# Shaping an antibody against an OmpR/PhoB-type domain

The target was an OmpR/PhoB-type domain-containing protein from Actinosynnema sp. ALI-1.44.

Target sequence: MLSDDGSPVRIGSGRLRCLLAALVLKANNVVGFDELVEAVWGDDLPANPRPAVYTLVARLRAIIGNAAAIEAGADGYRLGSRRSRRGVGVVA

Starting Fv, with heavy (HC) and light (LC) chains each numbered sequentially: VH: QVQLQQPGTELVNPGASLKMSCKTSGYTFTDHDMHWVKQTPGQGLEWIGAIDPDFGSTSYSQKFKGKATLTTDTSSSTAYMQLSSLTSEDSAVYYCARDLIYFFFYWGQGTSVTVSS VL: QIVLTQSPSSLAVSVGEKVTLSCKSSQSLLLPDSNTNALAWYQQKSGRSPKLLLHWATTRASGVPDRFTGSGSGTDFTLTISSVKAEDLAVYYCQQAYSDPLTFGGGTKLEIK

A model of the two together, with the target as the first chain:
């Protein structure tokens, strides 16, 4: 994933990396709430999974900025393209 | 049960550096970020920064950049904070706190740092 | 950074009284796509580390008595103690988890008459 200026987006937190990976693997498709929880926490579920996901999504949005869009869907989130079609890092 | 153990007191000279520990037990050390919080006597709480022990990445409050350095030793399940160039303004209680999604369910008992003249 | 302003700075009440403590944020703490607010309340007794009372504004941490309730959304939040006990003598802090740097309010000192 590349930022608006073409540089790689840096994700420092391991849980944020897991969240992003789950969204990237199913890009443009909604990843359901239960699948997101499983991707981030596995068998070590938080007591309040929905607020935990909302918090992580808000933080991930702040980090990735305009490089991609994280959109709410039916009981989940999806990674889609931004309205601004920036062709950063295009190969051939 | 989750435990975060910190040394109780540190007396240090102005201009010195101090590296303090937060030894953990009762959970998988690399599964949670470790945060550090400063409390001055009669003052509020100030967030210093956090470290992801799995990845080694850090974040710092702007006020503490250049003052605090966060590290971990995963083999001993221990987080560290080093304070550099100590002054009397660094005299405080310093807590380590393990987050759960940026809220602190577990706190160390705090290290009381006194910078003597 | 997000500034949290707590009021009052201190108060004294009798056992059994209802107490309301205010925390006001310089910007909304409402997480997008939700009714969830990124705010916590802590209790700190003298000589002890802080103890989490509530997170996401209204959710009690395990073991916290029912007399502690949280309310509010957006920028205005309240911690209510419905019937104060002597053991509630403490300083109470709010904390936002919306963005880095994480910040705390200045605290409200609760004294028991």
């Amino acid at each position: 994933m590349l930022s608006d200026d073409g540089s790689p987006v840096r994700i420092g937190s391991g849980r944020l990396r897991c969240l992003l990976a789950a969204l990237v693997l199913k890009a443009n498709n909604v990843v359901g709430f239960d699948e997101l929880v499983e991707a981030v926490w596995g068998d070590d579920l938080p007591a309040n999974p929905r607020p935990a996901v909302y918090t992580l999504v808000a933080r991930l949005r702040a980090i990735i900025g305009n490089a991609a869009a994280i959109e709410a869907g039916a009981d989940g989130y999806r990674l889609g393209s931004r309205r601004s079609r920036r062709g950063v890092g295009v190969v051939a | 049960q989750v435990q975060l153990q910190q040394p109780g007191t540190e007396l240090v000279n102005p201009g010195a550096s101090l590296k303090m520990s937060c030894k953990t037990s009762g959970y998988t050390f690399t599964d949670h970020d470790m945060h550090w919080v400063k409390q001055t006597p009669g003052q509020g709480l100030e967030w210093i920064g956090a470290i992801d022990p799995d990845f080694g990445s850090t974040s710092y409050s702007q006020k503490f950049k250049g003052k605090a350095t966060l590290t971990t030793d995963t083999s001993s399940s221990t987080a560290y904070m080093q304070l550099s160039s100590l002054t009397s303004e660094d005299s405080a209680v310093y807590y380590c706190a393990r987050d759960l999604i940026y809220f602190f369910f577990y706190w160390g008992q705090g290290t009381s740092v006194t910078v003597s003249s | 950074q997000i500034v949290l302003t707590q009021s009052p700075s201190s108060l004294a009440v009798s056992v059994g009284e209802k107490v309301t403590l205010s925390c006001k944020s310089s910007q909304s703490l409402l997480l997008p796509d939700s009714n969830t607010n990124a705010l916590a309340w802590y209790q700190q007794k003298s000589g002890r580390s802080p103890k989490l009372l509530l997170h996401w504004a209204t959710t009690r941490a395990s073991g916290v008595p029912d007399r502690f309730t949280g309310s509010g959304s957006g920028t205005d939040f309240t911690l209510t103690i419905s019937s104060v006990k002597a053991e509630d003598l403490a300083v109470y802090y709010c904390q936002q988890a919306y963005s880095d740097p994480l910040t705390f309010g200045g605290g409200t000192k609760l004294e028991i008459k």

All structures and binding outcomes here were computed, and none came from an experiment.

## The light-chain loops

The first candidate combined HC Asp31Thr, LC Leu31Ile and LC Ser34His. HC Asp31 had made a backbone hydrogen bond to target Arg15 while sitting near the like-charged target Asp44. LC Leu31 had rested against target Tyr54 and Thr55, and LC Ser34 against Tyr54.

The calculation disfavored it relative to the start. LC Ile31 additionally reached target Ala58, and LC His34 hydrogen-bonded to target Tyr77. However, LC Asp33 lost its salt bridge to target Arg61, which may have outweighed the gains.

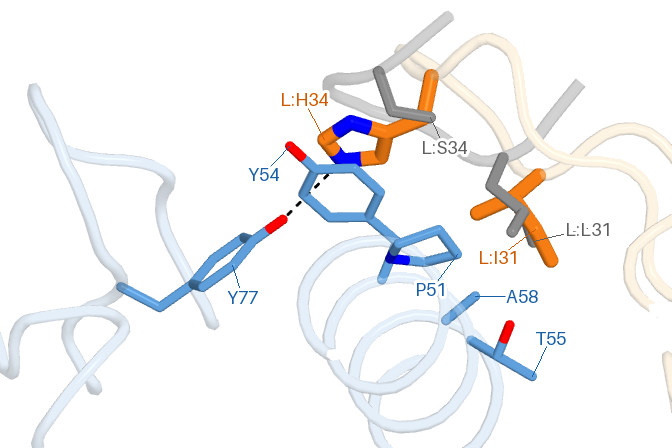
LC Leu31Ile and Ser34His near target Tyr54, Thr55 and Tyr77, with old side chains gray, new ones orange and target residues blue. Throughout, dashed lines are the polar contacts of just the one model drawn; the discussion ignores those that don't recur across predictions.

Next came LC Asp33Gly with LC Tyr98Met. Besides pairing with Arg61, the aspartate had lain against target Ala72 and Tyr77, whereas the tyrosine had only grazed target Arg59.

Predicted binding was weaker. Glycine merely brushed target Tyr54, and methionine stayed peripheral. Losing the charge pair was again a plausible cause.

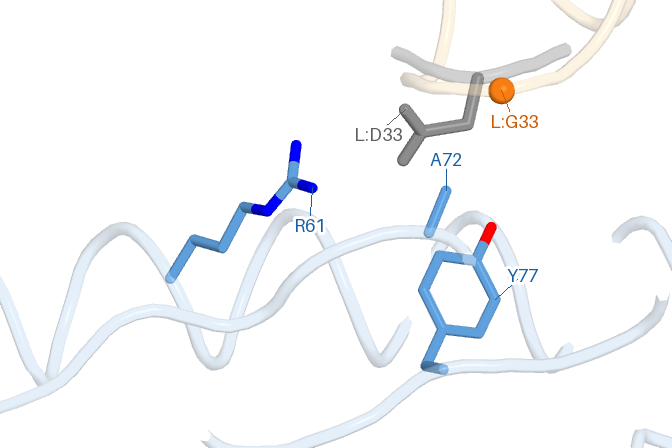
LC Asp33Gly beside target Arg61, Ala72 and Tyr77.

## CDR-H2 and the surrounding loops

HC Ser57Arg was tried with LC Thr59Trp and LC Asp100Leu. The serine had hydrogen-bonded to the backbone of target Gly12, the threonine had skimmed target Asn48, and the aspartate had formed a salt bridge with target Arg59.

This candidate scored far below the start and could not be placed reliably on the target. Adding a positive charge and removing a negative one probably suited this arginine-rich surface poorly.

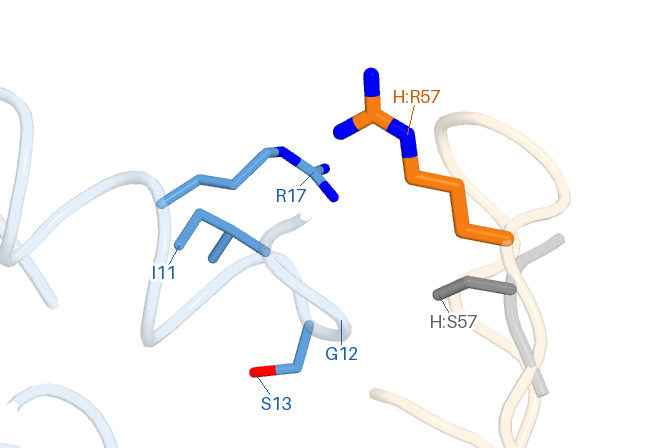
HC Ser57Arg near target Gly12, Ser13 and Arg17.

Another candidate carried HC Phe55Leu, LC Ser99Lys and LC Asp100Ser. The phenylalanine had leaned on target Arg17, while LC Ser99 had been at the fringe of Arg59, the partner of LC Asp100.

These substitutions were expected to reduce affinity. Leucine kept the Arg17 contact and HC Asp54 gained a salt bridge there, but hydrogen bonds to target Gly14 and Arg15 disappeared. The Arg59 salt bridge went too, and its replacement by a serine next to a lysine likely worsened the charge match.

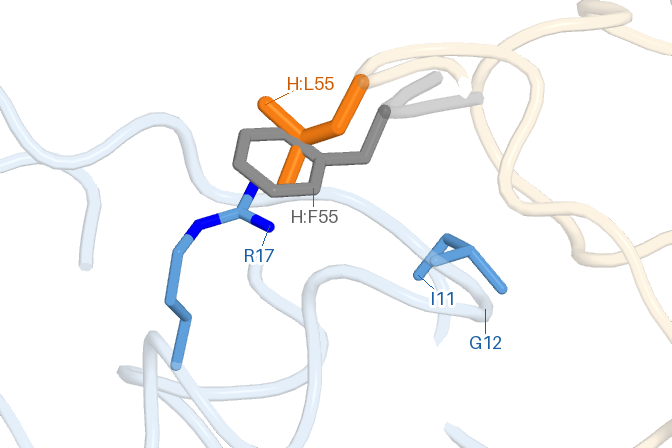
HC Phe55Leu beside target Gly12 and Arg17.

HC Phe55Ile and HC Ser57Asp then altered the residues facing target Arg17 and Gly12, respectively.

Predicted binding was essentially unchanged, so the start remained the current lead. Isoleucine still met Arg17, and the aspartate traded the Gly12 hydrogen bond for salt bridges to target Arg10 and Arg17. Gains and losses may have cancelled.

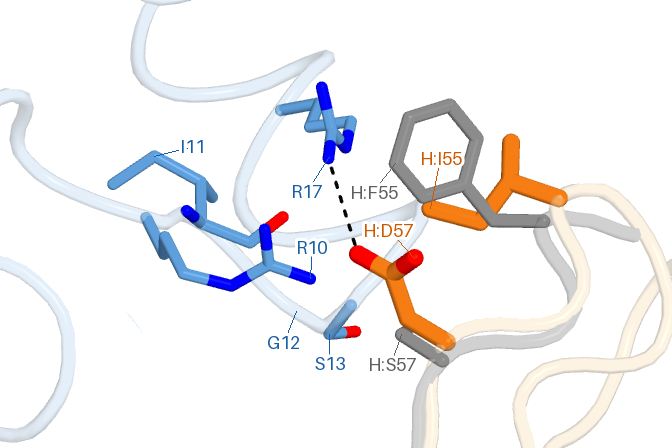
HC Phe55Ile and Ser57Asp near target Arg10, Gly12 and Arg17.

## CDR-H3 and its neighbors

HC Phe55Ile, at the Arg17 contact, returned alongside HC Tyr102Arg and LC Trp56Phe. The tyrosine had lain against target Thr55 and Arg59. The tryptophan had covered target Asn48, Pro51 and Ala52 and hydrogen-bonded to Thr55.

The calculation strongly disfavored this candidate and gave it no dependable binding position. Since isoleucine had been tolerated before, suspicion fell on the other substitutions. Arginine could repel Arg59, and phenylalanine lacks tryptophan's hydrogen-bond donor.

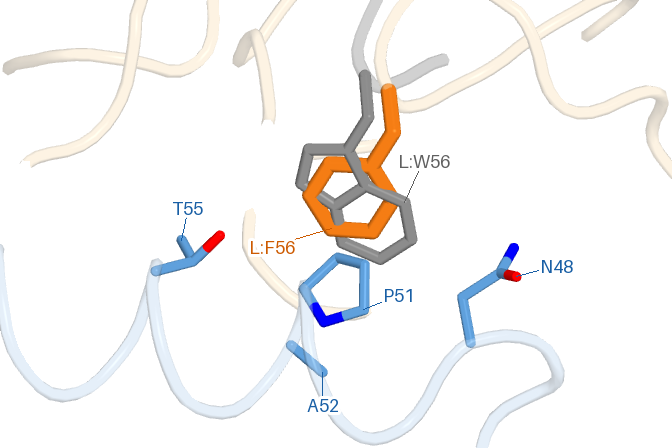
LC Trp56Phe near target Pro51, Ala52 and Thr55.

The next candidate joined HC Asp31Asn, HC Leu100Phe and LC Tyr98Leu. The aspartate had sat by target Arg15 and Asp44, the leucine had made no consistent contact, and the tyrosine had grazed target Arg59.

It scored above the start and became the current lead. HC Phe100 reached target Pro46, while HC Asn31 only brushed Arg15 and LC Leu98 stayed marginal. New hydrophobic contact and less repulsion from Asp44 could both have helped, although neither was tested alone.

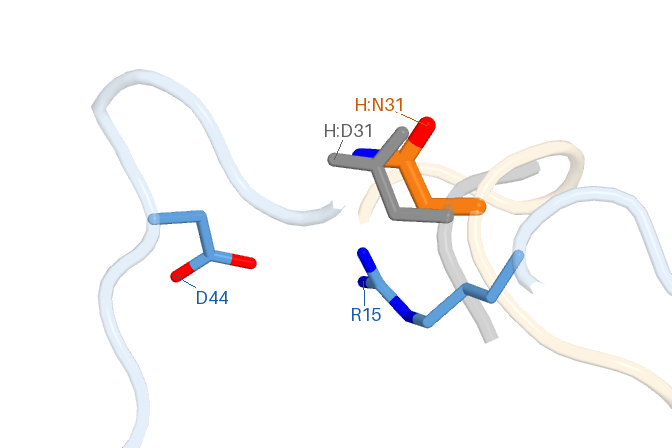
HC Asp31Asn near target Arg15 and Asp44.

On that background came HC Ile101Ala and LC Asp33Glu. The isoleucine had touched target Trp41, Thr55 and Leu56. The aspartate had paired with target Arg61, contacted Ala72 and hydrogen-bonded to Tyr77.

The pair was predicted to boost binding and was carried forward. Glutamate preserved the Arg61, Ala72 and Tyr77 interactions, and alanine settled against target Ala52. Elsewhere, HC Asp33 gained a salt bridge to target Arg15 and a hydrogen bond to Ser13, while HC Thr30 also bonded to Arg15. A smaller CDR-H3 side chain may have let the heavy chain seat differently.

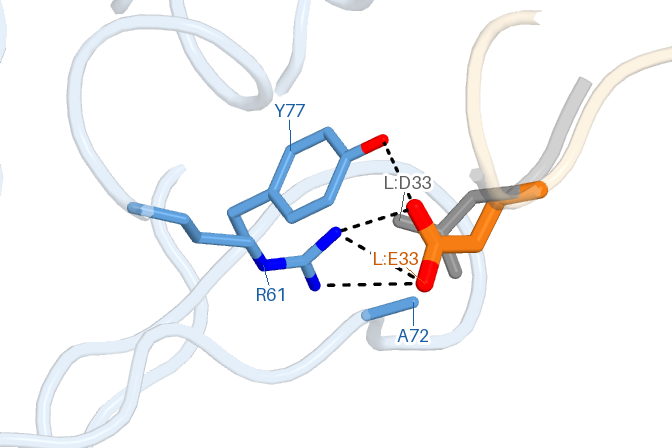
LC Asp33Glu beside target Arg61, Ala72 and Tyr77.

## CDR-L1 and CDR-H1

LC Glu33Asn, Ser34Leu and Ser99Thr followed. The glutamate had held target Arg61, LC Ser34 had touched target Tyr54, and LC Ser99 had skimmed target Arg59.

Predicted binding was much weaker than for the current lead. Asparagine contacted Tyr54 instead of Arg61, leucine found no lasting partner, and threonine remained peripheral. Hydrogen-bonding ability apparently could not stand in for the negative charge.

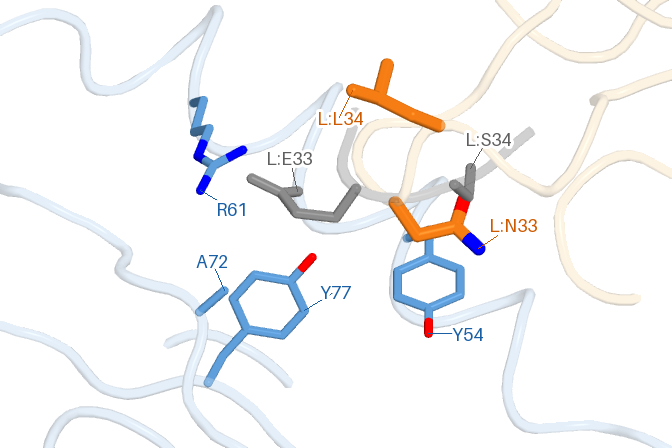
LC Glu33Asn and Ser34Leu near target Tyr54, Arg61 and Tyr77.

HC His32Val and Asp33Glu were combined with LC Ser99Phe. The histidine had hydrogen-bonded to target Asp44, the aspartate had engaged target Ser13 and Arg15, and the serine had been loosely beside Arg59.

This candidate scored below the current lead. Glutamate kept both partners and phenylalanine grazed target Arg59 and Ala62, but valine lost Asp44. HC Thr30 and Asp52 also released Arg15, suggesting that this polar network depended on geometry as well as charge.

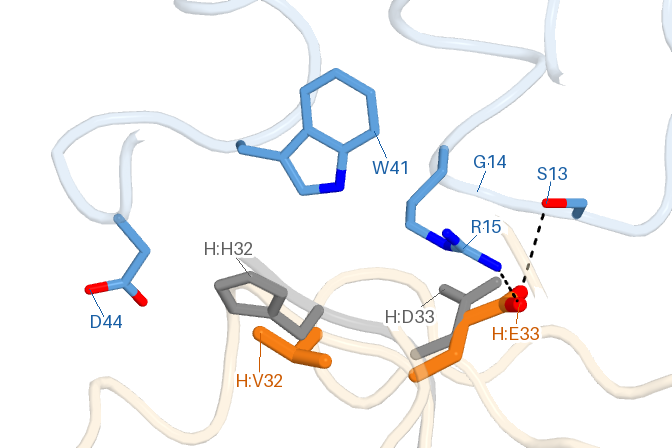
HC His32Val and Asp33Glu near target Ser13, Arg15 and Asp44.

LC Glu33Leu and Ser34Ile replaced the residues facing target Arg61 and Tyr54, respectively.

They were predicted to diminish binding sharply. Both new side chains lay against Tyr54, with isoleucine also reaching target Pro51 and leucine adding a backbone hydrogen bond. These contacts seemingly could not repay the loss of the Arg61 salt bridge and the Tyr77 hydrogen bond.

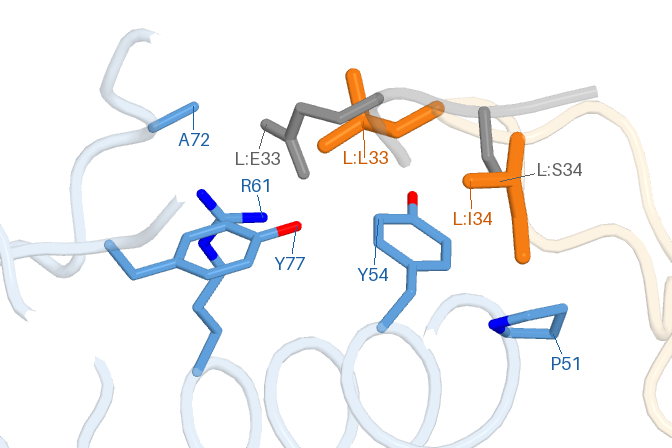
LC Glu33Leu and Ser34Ile near target Pro51, Tyr54 and Arg61.

## Around target Arg15 and Arg17

HC Ser57Asp was revisited with HC Phe105Pro and LC Thr36Ser. In the current lead, the serine had hydrogen-bonded to target Gly12 and Arg17, the phenylalanine had lacked a regular partner, and the threonine had brushed target Tyr54.

The candidate scored about level and was not kept. Proline made no stable contact, and LC Ser36 remained marginal. HC Asp57 formed a salt bridge with Arg17, but HC Asp52 lost its own with target Arg15, perhaps cancelling the benefit.

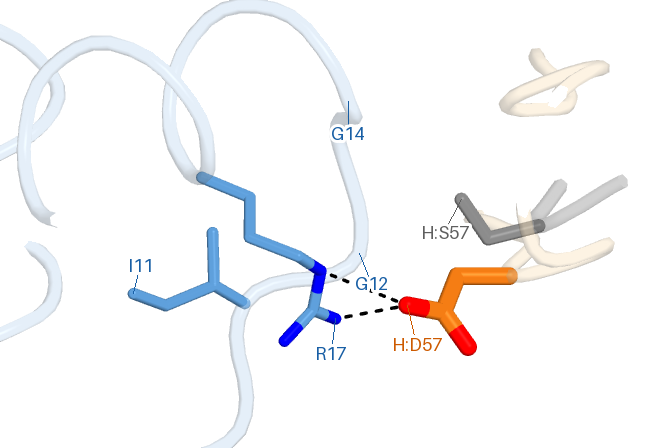
HC Ser57Asp near target Gly12 and Arg17.

HC Asp33His came next, with LC Pro32Ile. The aspartate had bound target Ser13 and Arg15, and the proline had lightly touched target Tyr54, Ala58 and Arg61.

The calculation heavily disfavored the pair. Histidine kept the Ser13 hydrogen bond but not the Arg15 salt bridge, and isoleucine drifted out of contact. Hydrogen bonds from HC Ser57, HC Tyr102 and LC Glu33 vanished too, so the damage may have spread across both chains.

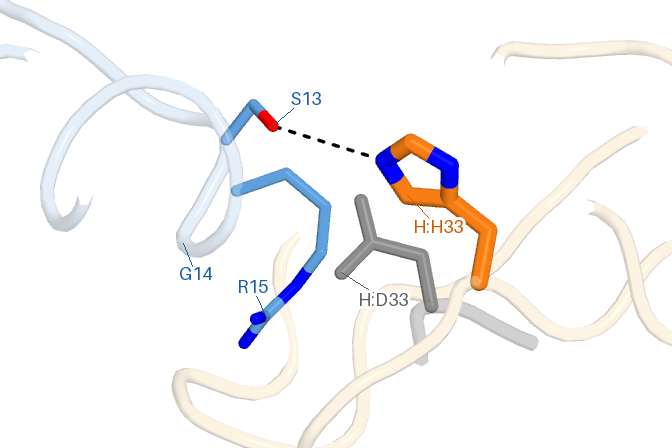
HC Asp33His beside target Ser13, Gly14 and Arg15.

HC Ser57Asp and LC Thr36Ser were then combined with HC Phe103Ile. The serine and threonine had faced target Gly12, Arg17 and Tyr54 as before, while HC Phe103 had made no consistent target contact.

This combination was expected to enhance affinity and became the current lead. HC Asp57 paired with Arg17, and LC Ser36 met target Pro51. HC Asp52 gained hydrogen bonds to the backbone of target Gly14 and Arg15, and HC Asp54 a salt bridge to Arg15, though HC Asp33 let go of Ser13.

HC Ile103 stayed off the target. Its advantage over the similar HC Phe105Pro candidate was therefore possibly indirect, or came from retaining HC Phe105.

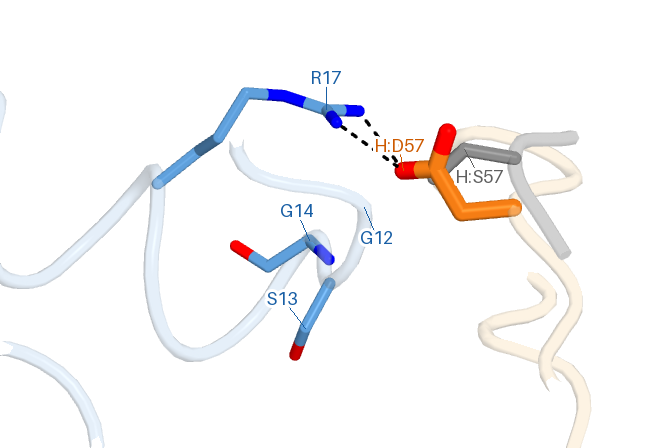
HC Ser57Asp near target Gly12, Gly14 and Arg17.

## The rim of the interface

HC Thr58Leu, LC Pro32Leu and LC Leu102Pro changed residues that had only grazed the target, near its Gly12, Tyr54 and Arg59, respectively.

Predicted binding stayed about the same, and the current lead was retained. All the replacements remained peripheral. Hydrogen bonds shifted among the heavy-chain loops, apparently without net benefit.

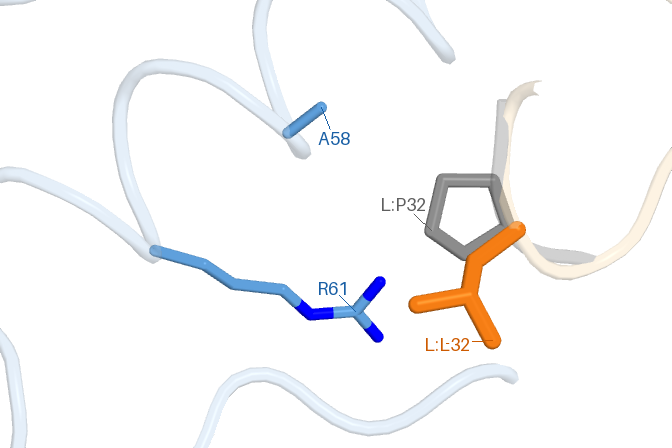
LC Pro32Leu near target Ala58 and Arg61.

## What this target wanted

The best design carried HC Asp31Asn, Ser57Asp, Leu100Phe, Ile101Ala and Phe103Ile, with LC Asp33Glu, Thr36Ser and Tyr98Leu. It scored far above the start, with a confidently modelled interface.

Final sequence: VH: QVQLQQPGTELVNPGASLKMSCKTSGYTFTNHDMHWVKQTPGQGLEWIGAIDPDFGDTSYSQKFKGKATLTTDTSSSTAYMQLSSLTSEDSAVYYCARDFAYIFFYWGQGTSVTVSS VL: QIVLTQSPSSLAVSVGEKVTLSCKSSQSLLLPESNSNALAWYQQKSGRSPKLLLHWATTRASGVPDRFTGSGSGTDFTLTISSVKAEDLAVYYCQQALSDPLTFGGGTKLEIK

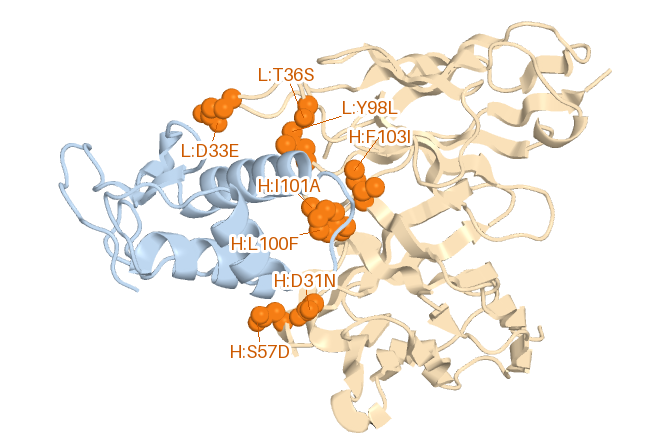
The final complex, with the target pale blue, the binder pale orange and side chains that differ from the start as orange spheres.

The predictions favored acidic side chains facing the target's arginines: LC Glu33 for Arg61, LC Asp100 for Arg59, HC Asp52 and Asp54 for Arg15, and HC Asp57 for Arg17. The evidence was most consistent at LC position 33, while HC Asp57 scored higher in only one combination. Near target Asp44, the favored design used neutral HC Asn31 and hydrogen-bonding HC His32.

Hydrophobic side chains carried the rest. HC Phe100 and the small HC Ala101 fitted around target Trp41 and Ala52, and HC Tyr102 lay against Leu56 and Arg59. LC Trp56 covered Pro51 and bonded to Thr55, while LC Leu31 met Tyr54.

The calculations argued against removing the acid at LC 33, LC 100 or HC 33, adding positive charge near the arginines, or trading a salt bridge for hydrophobic contact. Because substitutions always came in groups, each preference remained an inference.